The target is a DUF4136 domain-containing protein.

Target sequence: MTYAKAVVSACLLLSLCQCDKVMSALKPAKAPPGPFAYTLRLDMTPAAAARMKEKDYHLNVHAFYYGRAVVPKAANADELNRIQLGYELNPFPADTRAMAMTGEGIDSRLFGQIEDEQPYVLITVYAVNRGNFENDMLTCNNYINQIAEVRKTAAVVRCHLQGEAG

Starting nanobody, numbered sequentially like the target: EVQLLESGGGLVQPGGSLRLSCAASGRNFNRLVVAWFRQAPGKERELVSEILTGDTPKYADSVKGRFTISRDNSKNTLYLQMNSLKPEDTAVYYCNAQEPVGNRLKSYWGQGTLVTVSS

Predicted starting complex, target first:
Amino acid sequence: MTYAKAVVSACLLLSLCQCDKVMSALKPAKAPPGPFAYTLRLDMTPAAAARMKEKDYHLNVHAFYYGRAVVPKAANADELNRIQLGYELNPFPADTRAMAMTGEGIDSRLFGQIEDEQPYVLITVYAVNRGNFENDMLTCNNYINQIAEVRKTAAVVRCHLQGEAG
Amino acid sequence: EVQLLESGGGLVQPGGSLRLSCAASGRNFNRLVVAWFRQAPGKERELVSEILTGDTPKYADSVKGRFTISRDNSKNTLYLQMNSLKPEDTAVYYCNAQEPVGNRLKSYWGQGTLVTVSS
């Protein structure tokens, strides 16, 4: 009948680090943002925004996470000497303009293999219609930066219609 | 499906300048992540310069202050202005573009343009 007291007592006898670990394991239904979470903002031209109101469009955000390999030609590096750390592919409603990106796809176990332990993100945004076809009608600027820099300020991606203002 | 065509290479004396261009076709240039690479004889390909967020450039240490990367999205063209050229800059220069396709990044390469820095 003292299991609850025993658990509390054991936590008090353990280091503060272990108590923090136990409290983290009791995550609420809405978890706090992780160490790599960031905000992406979309800046659409009026014409692009109007087109996205047509039915059955949504936005896909692809975030590719990588680091620059410290070992030349590492077996898990691509021909650009980059190690994939993970990715995020998130759908959003067509009227979304501020997007929470989790960074949870980043495999931090690989950080010892990348330059300065600094992960990068490559973000691309594109429209998808009701047939699940990628649609080149919407053109968005890419975004690439270090995660540490992205977290200081929101990433901003600008989008316009193909051929607009061209 | 993306095609990249470099131009502007040639023979130049030390201290000279060249401007490389990379014309992209097949898809809207704005969706591409672009960079310049080079490969000197007997050496591995190395990153020269890339454009980060909002046209913020990044350079290899060996070219900082001498090379300038830029892009013109209205012309679907990537540039590399190379000033104060040295014999060590002799290499084939490659344009690179990356495009997300599903869960992967697809990389496209141009054929390269030769830069020779020699007296």

All structures and binding outcomes here come from computation, and none has been measured.

What happens when the binder's Gly54, a CDR2 residue with no steady target contact, changes to Glu? The variant is predicted to improve binding and becomes the incumbent, the best design so far. Glu54 forms a salt bridge with the target's Arg158, which probably outweighs the loss of a hydrogen bond from binder Lys58 to target Tyr120.

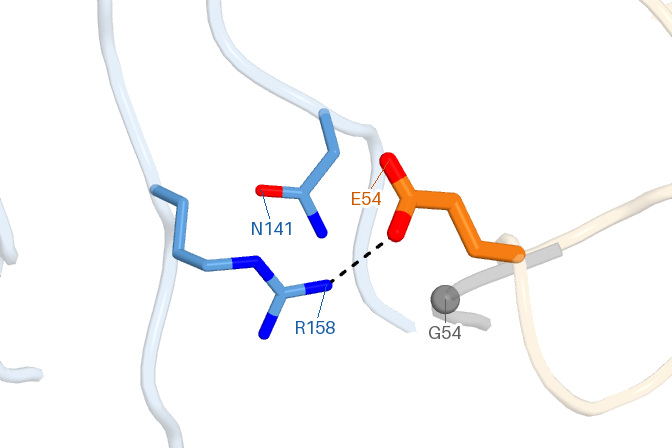
Gly54 to Glu near target Asn141 and Arg158, with the old residue gray, the new one orange and target residues blue. Throughout, dashed lines are the polar contacts of just the one model drawn; the text goes by what most predictions agree on, which may be fewer bonds.

How does the binder take Leu32 to Phe in CDR1 together with Thr53 to Asp in CDR2? Leu32 makes a backbone hydrogen bond to target Asn142, and Thr53 rests against target Tyr143 and Ile144. The pair is predicted to be neutral and is set aside. Phe32 keeps the hydrogen bond, which needs no particular side chain, while Asp53 holds on to Tyr143 alone.

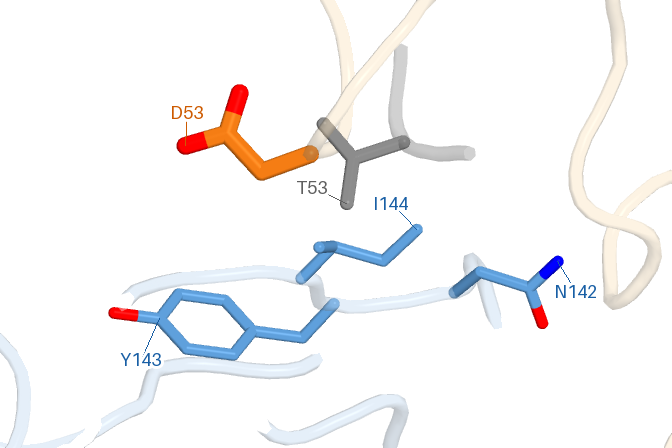
Thr53 to Asp, with target Asn142, Tyr143 and Ile144.

What about Thr56 to Phe, at a CDR2 position with no lasting hold on the target? This variant is inferior by the score, so Thr56 stays. The ring finds no steady partner either, although binder Arg31 now touches target Thr124. The contacts do not explain the decline.

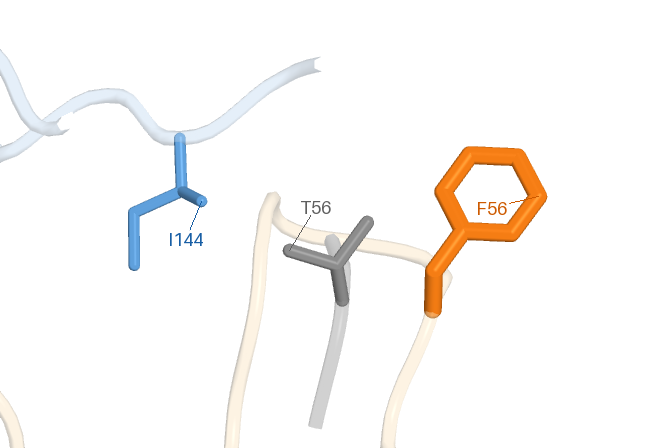
Thr56 to Phe, with target Ile144.

Does size matter at CDR1's Val33, which leans on target Leu122 and here changes to Ala? The modelled interface improves, and Ala33 is carried forward. It touches both Leu122 and Ile144 of the target, while binder Asn30 gains hydrogen bonds to target Asn141 and the backbone of Asn142. A smaller side chain may let the loop settle closer to this hydrophobic patch.

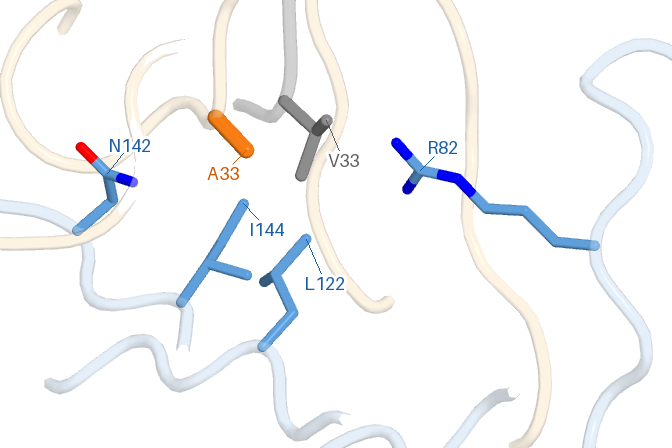
Val33 to Ala, with target Arg82, Leu122, Asn142 and Ile144.

What follows from Arg27 to Tyr, where the CDR1 arginine only grazes target Asp136? The change is predicted to impair binding severely and is dropped. Tyr27 has no steady contact. Despite some gains elsewhere, the binder loses the Glu54 salt bridge and the hydrogen bonds from its Lys58 and Arg71 to target Tyr120 and Asn142. Perhaps a positive charge near Asp136 helps to orient the binder.

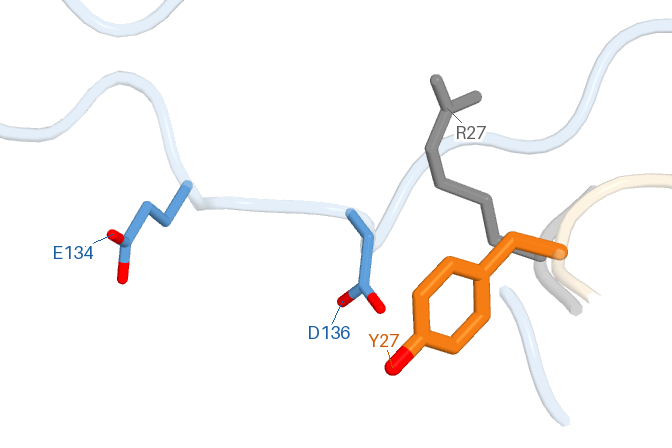
Arg27 to Tyr, with target Glu134 and Asp136.

How does CDR3 respond to Asn96 to Tyr plus Pro100 to Gly? Asn96 lies against target Leu80, and Pro100 nestles among target His62, Phe64, Leu122 and Thr124. The modelled interface deteriorates sharply, and the incumbent stands. Tyr96 still meets Leu80, but Gly100 merely brushes Phe64. The pose shifts, breaking the salt bridges from binder Glu50 and Glu54 to target Arg82 and Arg158. Losing proline's rigid, space-filling ring is a plausible cause, though the tyrosine may contribute.

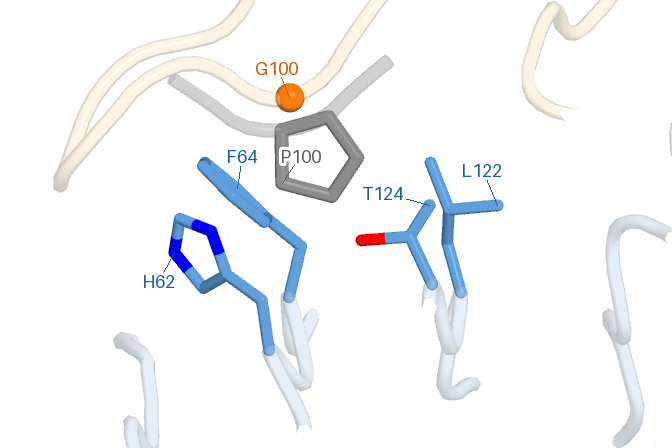
Pro100 to Gly, with target His62, Phe64, Leu122 and Thr124.

What do the charges introduced by Asn30 to Glu and Leu105 to Lys do? In CDR1, Asn30 touches target Thr139 and hydrogen-bonds to Asn141 and Asn142, while CDR3's Leu105 covers target Phe64 and Leu122. The pair is predicted to be strongly deleterious and is discarded. No reliable pose emerges. Burying lysine against hydrophobic residues would be costly, and glutamate lacks asparagine's side-chain hydrogen-bond donor, so either could be responsible.

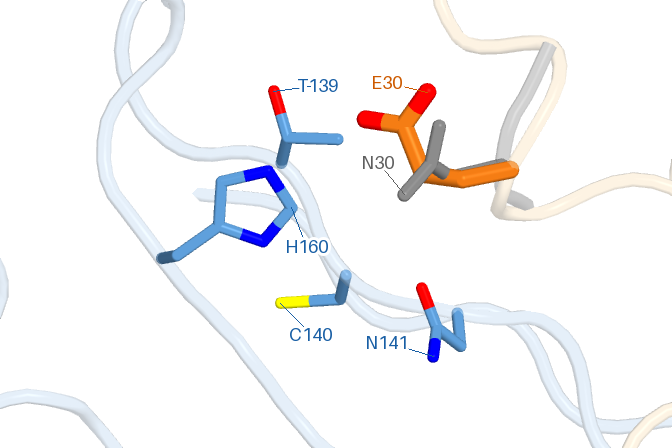
Asn30 to Glu, with target Thr139, Cys140, Asn141 and His160.

And Glu54 to Asp combined with Pro100 to Arg? Glu54 pairs with target Arg158, and Pro100 occupies the patch around target Phe64 and Leu122. The combination is computed to be highly unfavorable, so both original residues remain. The binder cannot be placed with confidence. Arginine may be too large and polar for proline's site, and the shorter aspartate may struggle to reach Arg158, but the effects cannot be separated.

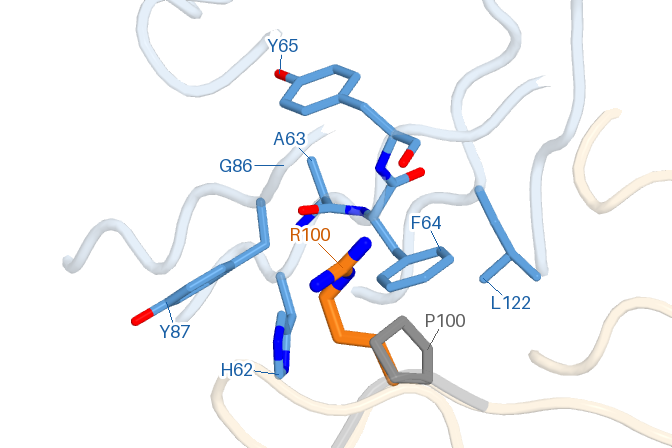
Pro100 to Arg, with target residues including His62, Phe64, Tyr87 and Leu122.

What is the effect of Arg31 to Met, at a CDR1 position that rests on target Thr124? It is predicted to impair binding, and Arg31 stays. Met31 lies against target Thr139 instead, a contact that binder Asn30 loses, and binder Arg71 gives up its hydrogen bond to target Asn142. The uncharged side chain seems to disturb how the loop sits.

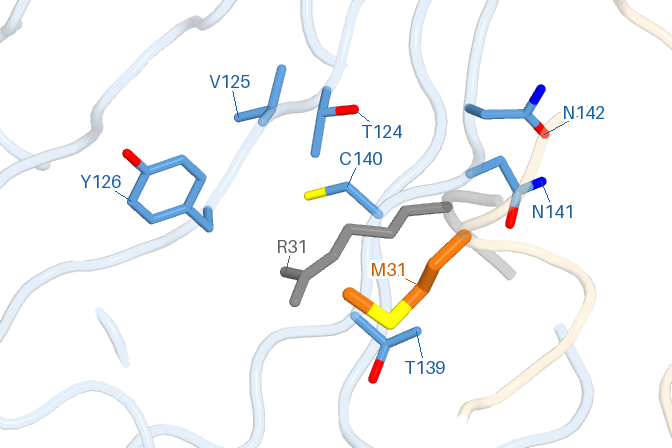
Arg31 to Met, with target residues including Thr124, Tyr126, Thr139 and Asn142.

How does Asn96 to Leu fare, given that this CDR3 residue faces target Leu80? The score is essentially unchanged, and the incumbent keeps Asn96. Leu96 touches the same partner. New packing elsewhere, including binder Arg31 on target Tyr126, may be offset by binder Asn30 losing its bonds to target Asn141 and Asn142.

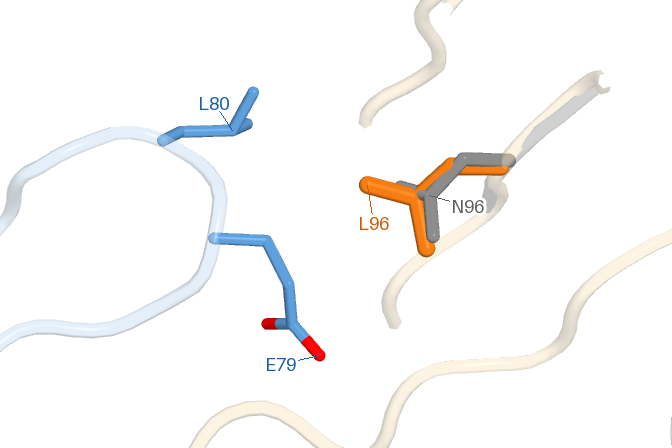
Asn96 to Leu, with target Glu79 and Leu80.

What comes of changing Ala33 back to Val along with Thr53 to Asn? Ala33 touches target Leu122 and Ile144, while Thr53 lies against target Tyr143 and shares a backbone hydrogen bond with Ile144. The variant is inferior by the score and goes no further. Val33 reaches only Leu122, Asn53 moves to target Asn142, and binder Asn30 loses its hydrogen bonds. This largely reverses the contacts gained with Ala33, which makes valine a likely contributor and leaves the effect of Asn53 open.

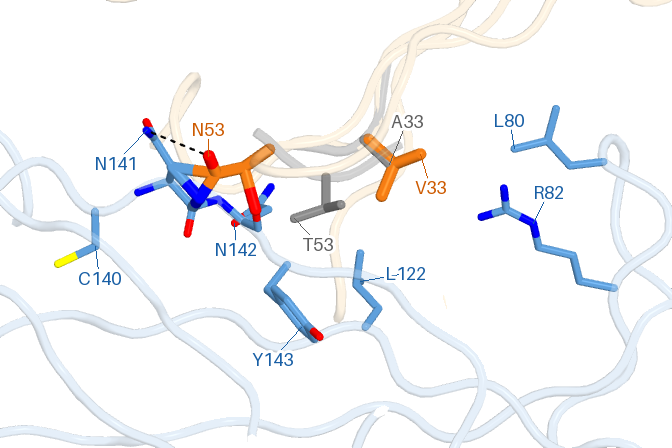
Thr53 to Asn and Ala33 to Val, with target residues including Leu122, Asn142 and Tyr143.

What does Leu52 to Tyr do where CDR2 presses on target Ile144? The modelled interface deteriorates, so Leu52 is retained. Tyr52 keeps Ile144 and also reaches target Tyr120 and Asn145, which shows that touching more residues need not help. The contacts give no clear cause, though the ring may fit less comfortably than leucine.

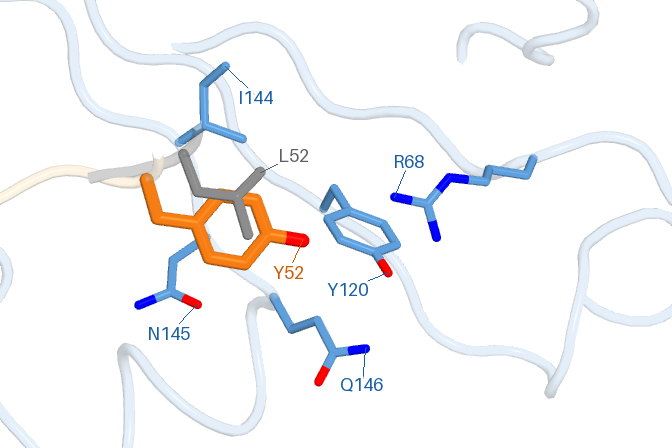
Leu52 to Tyr, with target residues including Tyr120, Ile144 and Asn145.

What if Leu52 changes to Ser while CDR3's Gln98 changes to Ile? Leu52 covers target Ile144, and Gln98 touches target Leu80 and hydrogen-bonds to Arg82. Together the changes are predicted to impair binding greatly, and neither is kept. There is no dependable pose to inspect. Serine offers little hydrophobic surface and isoleucine's side chain cannot hydrogen-bond, so both sites may suffer.

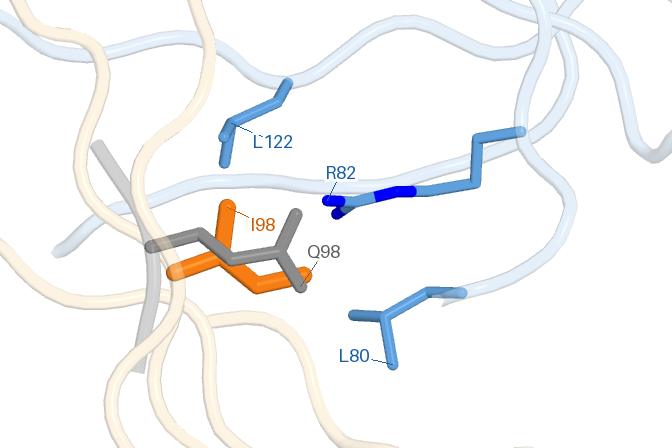
Gln98 to Ile, with target Leu80, Arg82 and Leu122.

How much does charge count at CDR2's Glu50, which forms salt bridges with target Arg68 and Arg82 and here changes to Arg? The reversal is predicted to be severely deleterious, and Glu50 stays. The model finds no convincing pose. Most likely, placing a positive charge between these arginines turns attraction into repulsion.

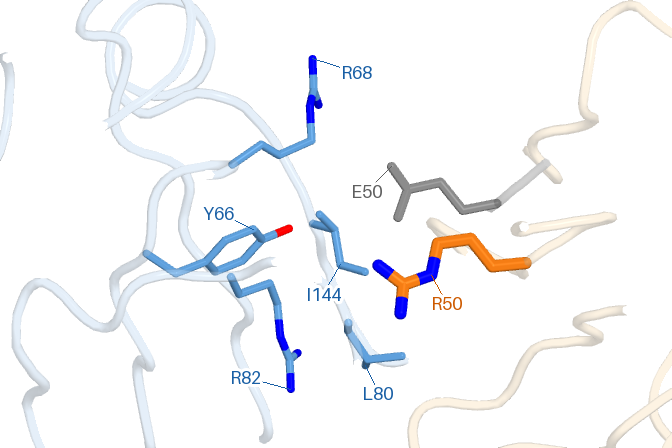
Glu50 to Arg, with target residues including Tyr66, Arg68 and Arg82.

How does Thr53 to Asn perform alongside Lys58 to Arg, also in CDR2? Thr53 contacts target Tyr143 and the Ile144 backbone, while Lys58 hydrogen-bonds to target Tyr120 and sits near the like-charged Arg68. The variant is far superior by the score and becomes the incumbent. Asn53 keeps Tyr143 and hydrogen-bonds to the Ile144 backbone, and Arg58 lies against Arg68. Arginines can stack their flat ends despite sharing a charge, which may help here. Neither change is tested alone, and Asn53 was part of an inferior variant with Val33, so the credit belongs to the pair.

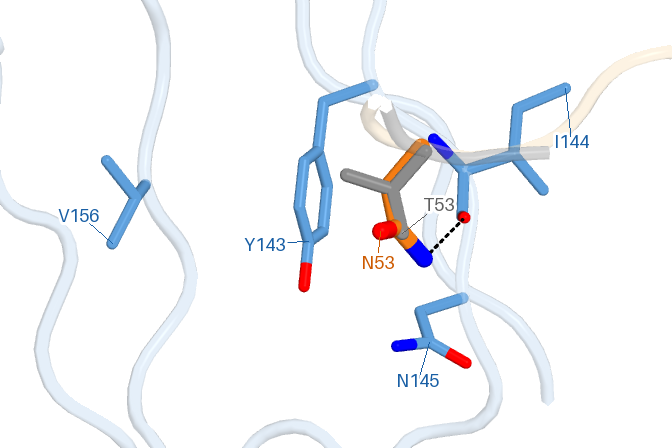
Thr53 to Asn, with target Tyr143, Ile144, Asn145 and Val156.

What results from Pro57 to Ala in CDR2 with Asn103 to Gly in CDR3? Pro57 has no steady target contact, whereas Asn103 touches target Tyr87 and makes a backbone hydrogen bond to Gln84. The pair is predicted to be beneficial, and both changes join the incumbent. Ala57 stays clear of the target, and Gly103 keeps the Gln84 bond but leaves Tyr87. The contacts do not account for the gain, which might come from greater backbone freedom in either loop.

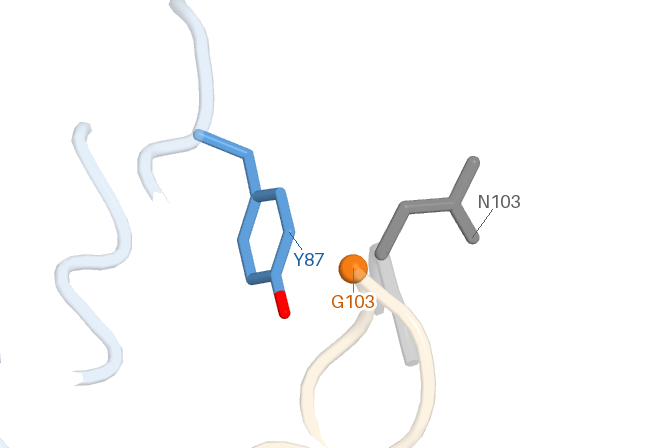
Asn103 to Gly, with target Tyr87.

Does Gln98 to Asp make a difference, with the glutamine touching target Leu80 and hydrogen-bonding to Arg82? The change is computed to be neutral, leaving Gln98 in place. Asp98 forms a salt bridge with Arg82 but no longer reaches Leu80, so the added attraction may simply balance the lost packing.

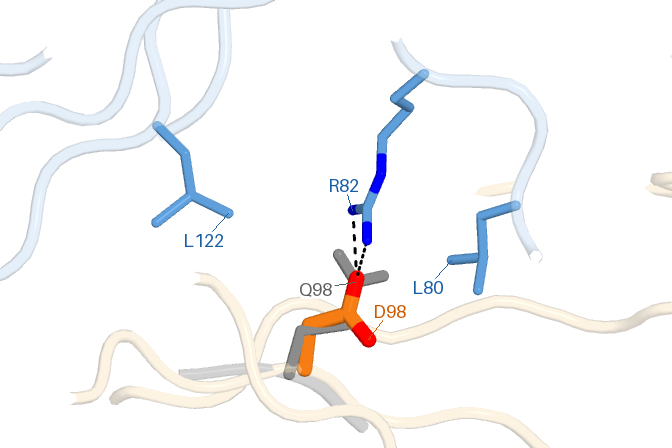
Gln98 to Asp, with target Leu80, Arg82 and Leu122.

What about Leu32 to Val together with Arg58 to Tyr? Leu32 now only skims target Asn142, and Arg58 lies against target Arg68. The modelled interface deteriorates markedly, and the incumbent is unchanged. Val32 makes a backbone hydrogen bond to Asn142, and Tyr58 still contacts Arg68 without the like charge. These contacts do not explain so large a drop, and either change could be behind it.

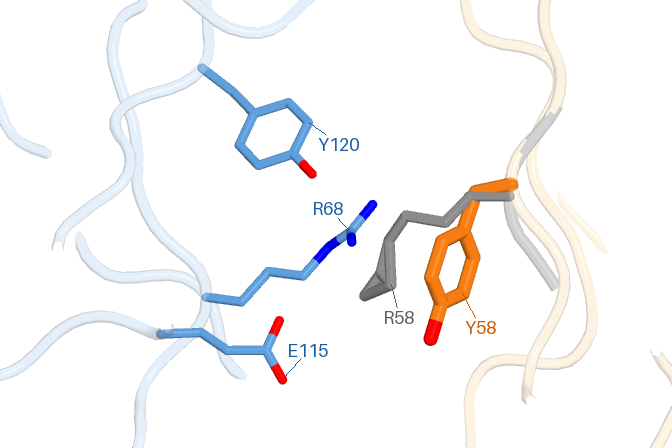
Arg58 to Tyr, with target Arg68, Glu115 and Tyr120.

The best design overall carries Val33 to Ala, Thr53 to Asn, Gly54 to Glu, Pro57 to Ala, Lys58 to Arg and Asn103 to Gly. It is far superior to the starting nanobody by the score, and its interface is predicted with confidence.

Its sequence is: EVQLLESGGGLVQPGGSLRLSCAASGRNFNRLAVAWFRQAPGKERELVSEILNEDTARYADSVKGRFTISRDNSKNTLYLQMNSLKPEDTAVYYCNAQEPVGGRLKSYWGQGTLVTVSS

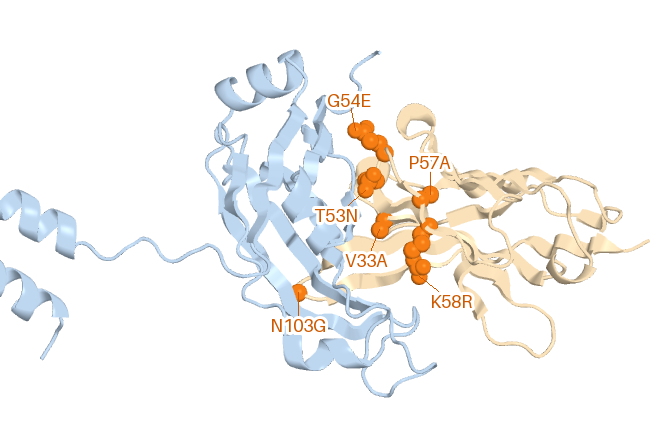
The whole final complex, with the target pale blue, the binder pale orange and side chains that differ from the start as orange spheres.

The predictions favor a binder that covers the target's hydrophobic strand surface with modestly sized side chains. Binder Pro100 and Leu105 share the patch formed by target His62, Phe64, Leu122 and Thr124, a small Ala33 sits by target Leu122, and Leu52 suits target Ile144. The binder's framework adds Phe37 and Trp109 against target Leu80, and Glu44 against target Lys73.

Around this core, the predictions favor acidic residues at binder positions 50 and 54, facing target Arg68 and Arg158, and a hydrogen-bond acceptor at 98, either Gln or Asp, for target Arg82. Binder Asn30 and Arg31 hold the region around target Asn141 and Asn142, with Arg31 also pairing with target Asp136, and Arg27 is worth keeping despite its scant direct contact. Asn53 with Arg58, and Ala57 with Gly103, are supported as pairs.

The changes to avoid, by the same predictions, are a positive charge at binder position 50, replacing Arg27 with Tyr or Arg31 with Met, and adding bulk with Val33, Tyr52 or Phe56. Glycine or arginine at 100 and lysine at 105 also look risky, although each appears only alongside another change.